# Mutating a minibinder against a Rhodococcus phage protein

The target is a phage protein from Rhodococcus.

Target sequence: MNAIHALTATRLRLASEMQDQLHKAGRYDPDYTATGNAKRVAERRAQIQAEFAGRAAKIDADVVAAAQRIKTEAAVVRPRTDLNSPVDLIRTEQAWRNIVLPQLEQGRSLREALAHADVDGVLGAERFASAYLRTKAGTASGLTSTHVHYDAEGRPLTVRTEIDLKHLDLTITARLAELTPEHAEVIRLAGRVDHDVSAHREASIEVDRGDALSAAITAQLSQYDVYAALDTDTASSAAAGVDA

Starting binder: MDSFEFKLELFVKFLIKLALKFYNSGNLDLFEKLFNELLDESEEDDDKDEFKEMFKKIIKKIRRR

All structures and binding changes here are computed rather than measured, and each outcome reflects how a prediction model judges that variant's interface.

## Step 1: K61->N

The binder carrying K61->N is predicted to bind far more weakly than the starting design. In the binder's helix 3, K61 forms salt bridges with target E202 and E206, hydrogen-bonds to T218, and lies against S214, I217 and L221. Short, neutral asparagine probably cannot replace that reach and charge, and the variant has no reliable pose. K61 stays.

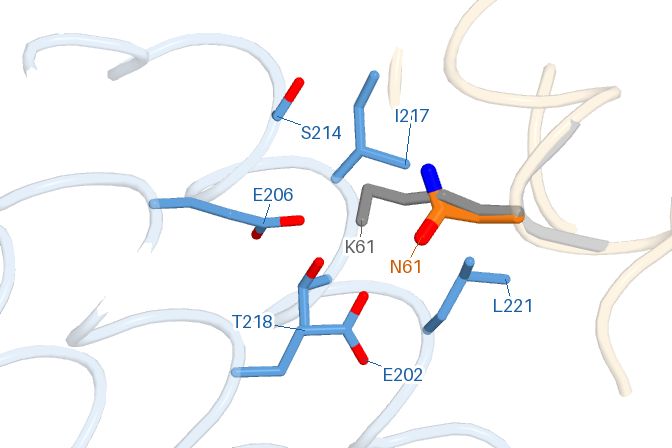
K61->N overlaid on the earlier pose near E202, E206 and T218, with the old side chain gray, the new one orange and target residues blue. In every panel, a dashed line is a polar contact in that particular model; a bond that most other predictions lack is treated as absent in the text.

## Step 2: K13->S

With K13->S, predicted affinity stays about where it was. In helix 1, K13 rests against target Q220, which serine only grazes. That side-chain contact seems to contribute little, and the mutation is not kept.

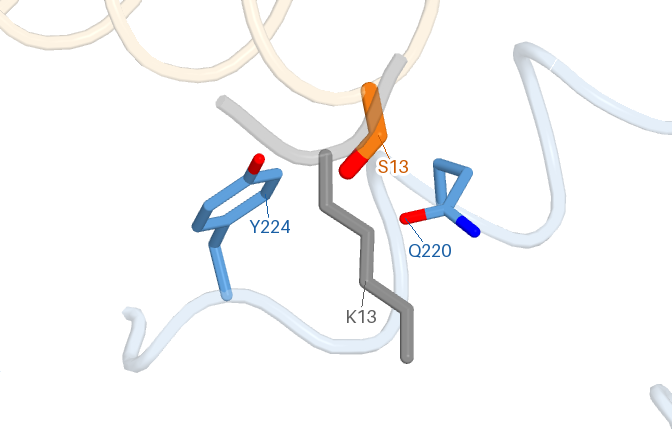
K13->S beside target Q220 and Y224.

## Step 3: I16->S + K57->R

Predicted affinity for I16->S + K57->R is compromised. Binder I16 sits against target I217, Q220 and L221, while K57 forms a salt bridge with D211 and meets L213 and S214. The variant cannot be placed with confidence. Arginine preserves the charge, so losing I16's hydrophobic bulk is a plausible cause, but neither mutation is tested alone. Both are dropped.

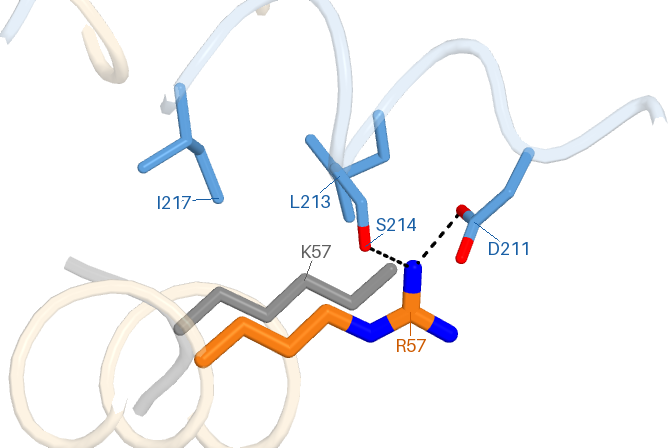
K57->R near target D211, L213, S214 and I217.

## Step 4: E53->L + K57->I

If E53->L + K57->I is applied, binding is expected to go up. In helix 3, position 53 goes from no lasting contact to brushing target L213. I57 gives up lysine's salt bridge with D211 and hydrogen bond to S214, and nestles against both L213 and I217. Covering these nonpolar side chains may be worth more than the polar bonds, though the two mutations share the credit. This becomes the best design so far.

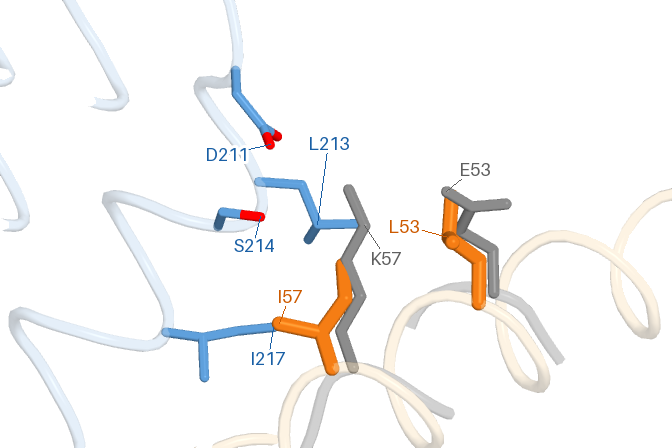
E53->L + K57->I near target D211, L213, S214 and I217.

## Step 5: L20->H

The L20->H variant underperforms the best design so far in predicted binding. In helix 1, L20 touches target L221 and Y224, whereas histidine keeps only Y224. Binder N24 also trades its backbone hydrogen bond with T232 for a hydrogen bond to Y224. A polar ring is probably a poorer partner for L221, and leucine stays.

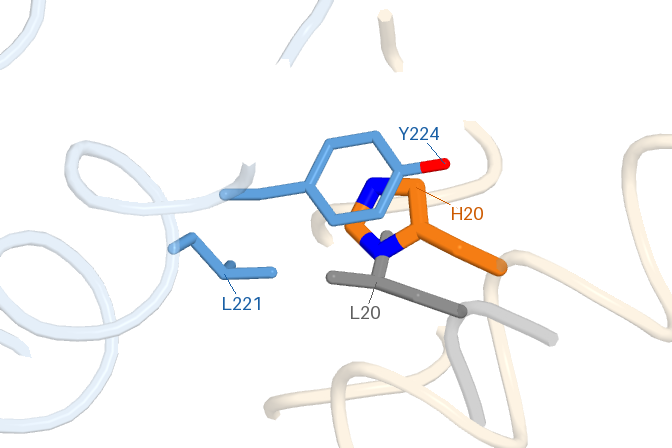
L20->H beside target L221 and Y224.

## Step 6: L53->P + R65->K

With L53->P + R65->K, modelled affinity falls. Proline loses the light touch on target L213. At the binder's tail, R65 skims H195, L221 and V226, while lysine settles on V226 alone. The pose moves, and binder N24 loses its backbone bond to T232. Proline lacks the amide hydrogen a helix needs, so it may distort helix 3. Neither mutation is kept.

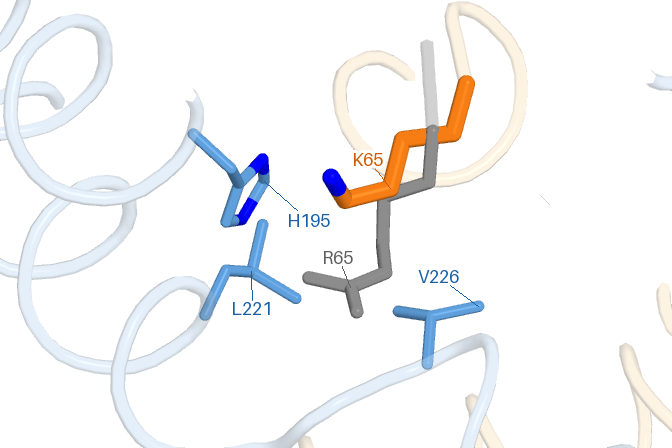
R65->K near target H195, L221 and V226.

## Step 7: I57->S + R64->Y

Predicted affinity for I57->S + R64->Y is severely compromised, and no dependable pose emerges. In the best design so far, I57 covers target L213 and I217, and R64 pairs with E202. Serine is small and polar and tyrosine is uncharged, so helix 3 probably loses two different holds at once. The pair is discarded.

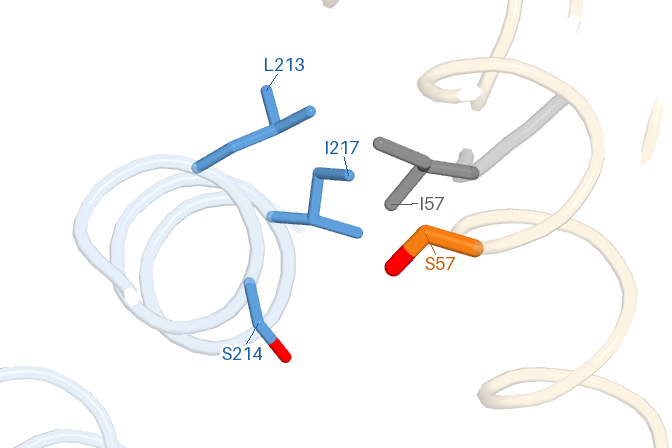
I57->S near target L213, S214 and I217.

## Step 8: F14->M + K17->M

If F14->M + K17->M is applied, predicted binding stays roughly flat. Binder position 14 has no consistent target contact with either residue, and M17 loses lysine's contact with target Y224. That contact appears dispensable, but the pair offers no gain and is left behind.

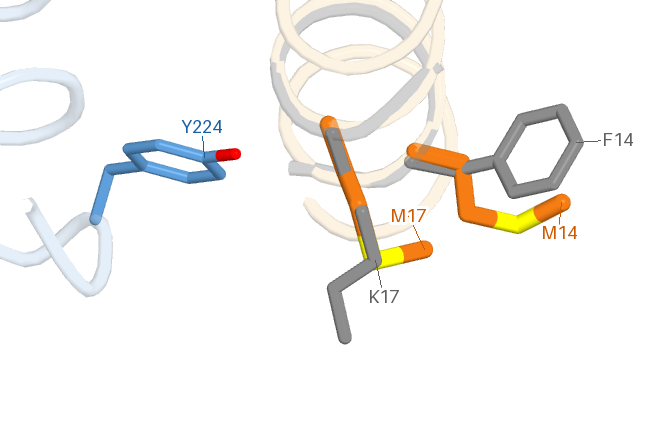
F14->M + K17->M with target Y224.

## Step 9: K17->I + N24->S

Carrying K17->I + N24->S, the binder is predicted to trail the best design so far. I17 still meets target Y224. N24 lies against A229 and makes a backbone hydrogen bond with T232, whereas serine touches L230 instead. The binder shifts, bringing its L20 against V226. The new contacts apparently do not make up for the old arrangement, and both mutations are dropped.

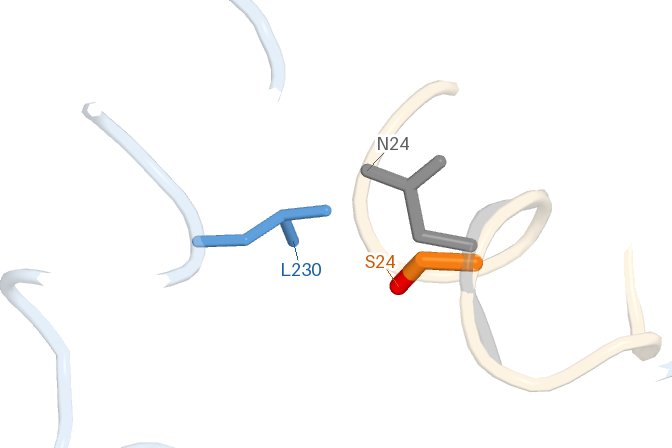
N24->S near target L230, with the old binder overlaid on the new pose.

## Step 10: N24->S + S25->K

With N24->S + S25->K, computed affinity declines. S24 keeps target A229 and hydrogen-bonds to D233, while binder position 25 moves from grazing T232 to lying against D233. As in step 9, the backbone bond to T232 is gone. This suggests asparagine suits position 24 better, although serine is never tested alone. The pair is not kept.

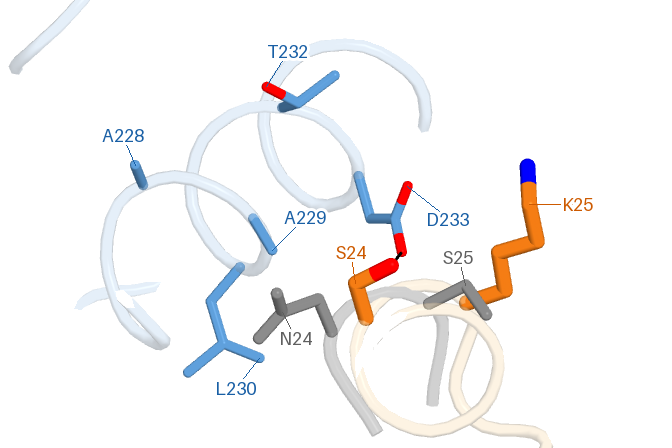
N24->S + S25->K near target A229, T232 and D233.

## Step 11: I57->V + I58->V

The predicted affinity of I57->V + I58->V is reduced. Each mutation removes one carbon from a helix 3 side chain. V58 still touches target I217, but V57 meets S214 and I217 and no longer reaches L213. The hydrophobic patch seems to need the extra length, so both isoleucines remain.

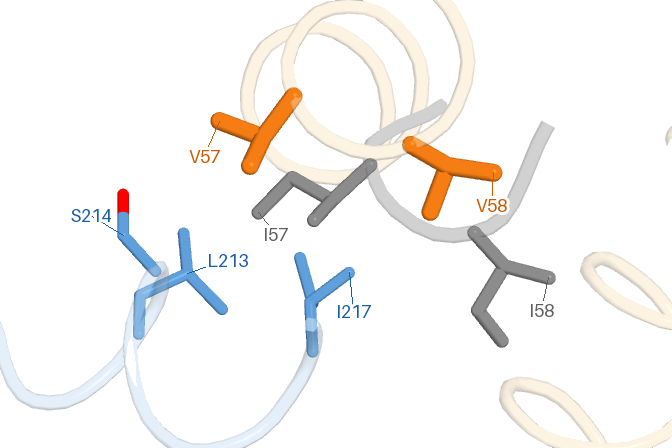
I57->V + I58->V near target L213, S214 and I217.

## Step 12: K13->H + I16->F

If K13->H + I16->F is applied, binding is expected to go down. H13 only brushes target Q220 and lacks K13's backbone bond to Y224. F16 keeps L221 and Y224 but loses Q220. As the pose changes, binder V12 gains L221 and M54 gains I217, while L20 leaves L221 and N24 leaves A229 and T232. Since position 13 tolerated serine earlier, the bulky ring at 16 is the likelier culprit. Both mutations are dropped.

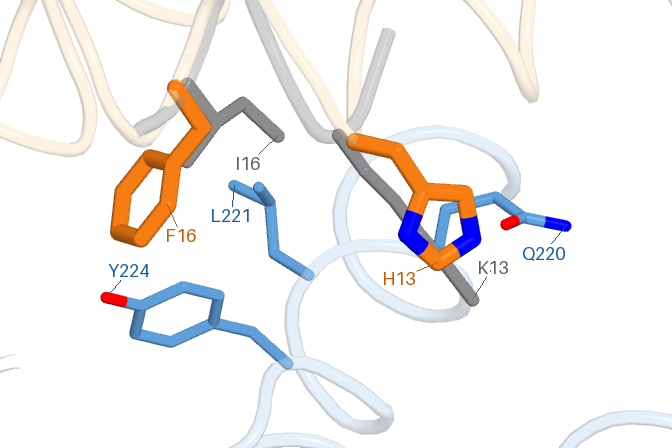
K13->H + I16->F near target Q220, L221 and Y224, with the old binder overlaid on the new pose.

## Step 13: L8->F + R65->L

The binder with L8->F + R65->L outperforms the best design so far in predicted binding. Position 8, in helix 1, makes no stable target contact before or after. L65 replaces arginine's glancing contacts with packing against target Y224, and binder N24 gains a hydrogen bond to that tyrosine. A better enclosed Y224 could explain the gain, though a role for F8 cannot be excluded. Both mutations are carried forward.

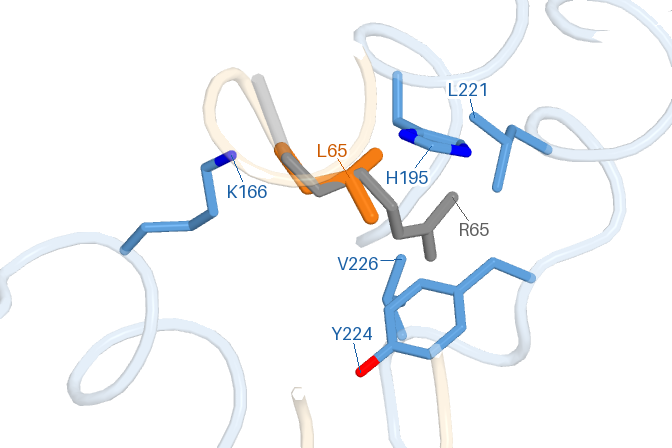
R65->L near target H195, L221, Y224 and V226.

## Step 14: N24->H + I57->A

With N24->H + I57->A, predicted affinity falls sharply. H24 still lies against target Y224 but hydrogen-bonds to T232 instead of the tyrosine. A57 loses L213 and scarcely reaches I217, and the binder changes position. The result fits steps 7 and 11, where smaller residues at 57 also accompanied losses, but histidine may contribute. Neither is kept.

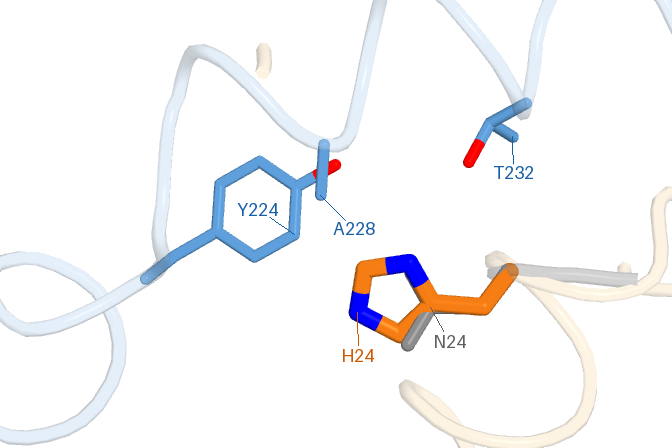
N24->H near target Y224, A228 and T232, with the old binder overlaid on the new pose.

## Step 15: V12->K

Predicted affinity for V12->K is improved. In helix 1, valine only just reaches target I217, while lysine lies against it, and neighboring binder K13 gains a backbone hydrogen bond to Q220. No salt bridge appears, so the benefit probably comes from lysine's long hydrocarbon stem. This is the new best design so far.

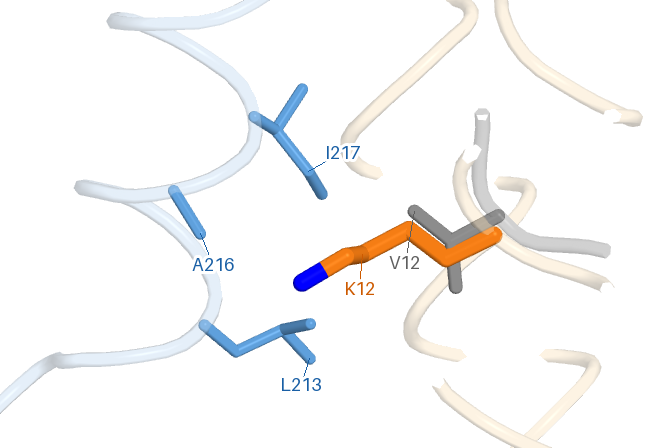
V12->K near target L213, A216 and I217.

## Step 16: K61->N + I62->L

If K61->N + I62->L is applied, binding is predicted to drop steeply. Beforehand, K61 bridges to target E202 and E206, and I62 rests on L221. The variant has no trustworthy pose. K61->N alone caused a large loss in step 1, so it likely accounts for this one, leaving the effect of L62 unknown. Both are discarded.

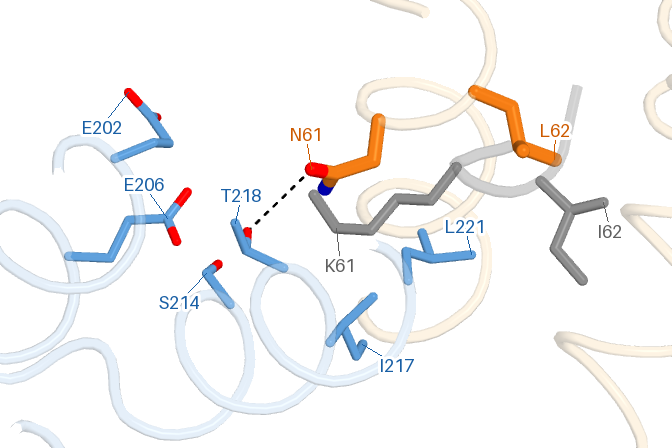
K61->N + I62->L near target E202, E206, T218 and L221.

## The resulting design

The best design overall comes from step 15 and carries L8->F + V12->K + E53->L + K57->I + R65->L. It is predicted to bind far better than the start, with a confidently modelled interface in which F8 now also touches target L213.

Final binder: MDSFEFKFELFKKFLIKLALKFYNSGNLDLFEKLFNELLDESEEDDDKDEFKLMFKIIIKKIRRL

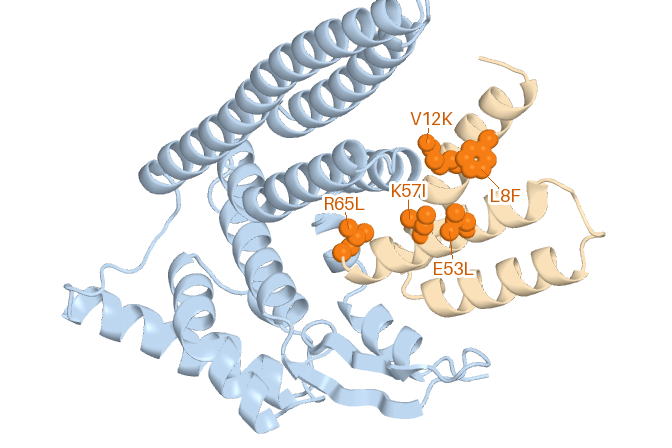
The final complex, with the target pale blue, the binder pale orange and side chains that differ from the start as orange spheres.

## What this target wants from a binder

The predictions favor a binder whose helices 1 and 3 cover the target's hydrophobic stripe of L213, I217, L221 and Y224. Binder I16, L20, I57 and I58 supply medium-sized aliphatic side chains, supported by M54 and I62. At the edges, the long stem of K12 reaches target I217, and L65 meets Y224.

The favored polar contacts are specific. Binder position 61 needs lysine's length and positive charge to reach target E202 and E206, with R64 also pairing with E202. Asparagine at 24 bonds to target Y224 and T232. The salt bridge to D211 appears expendable in exchange for hydrophobic packing, and binder positions 13, 14 and 17 tolerate some change.

The predictions argue most directly against asparagine at binder position 61 and histidine at 20. On the weaker evidence of paired mutations, they also disfavor shrinking 57 or 58, serine or phenylalanine at 16, replacing N24, and proline in helix 3.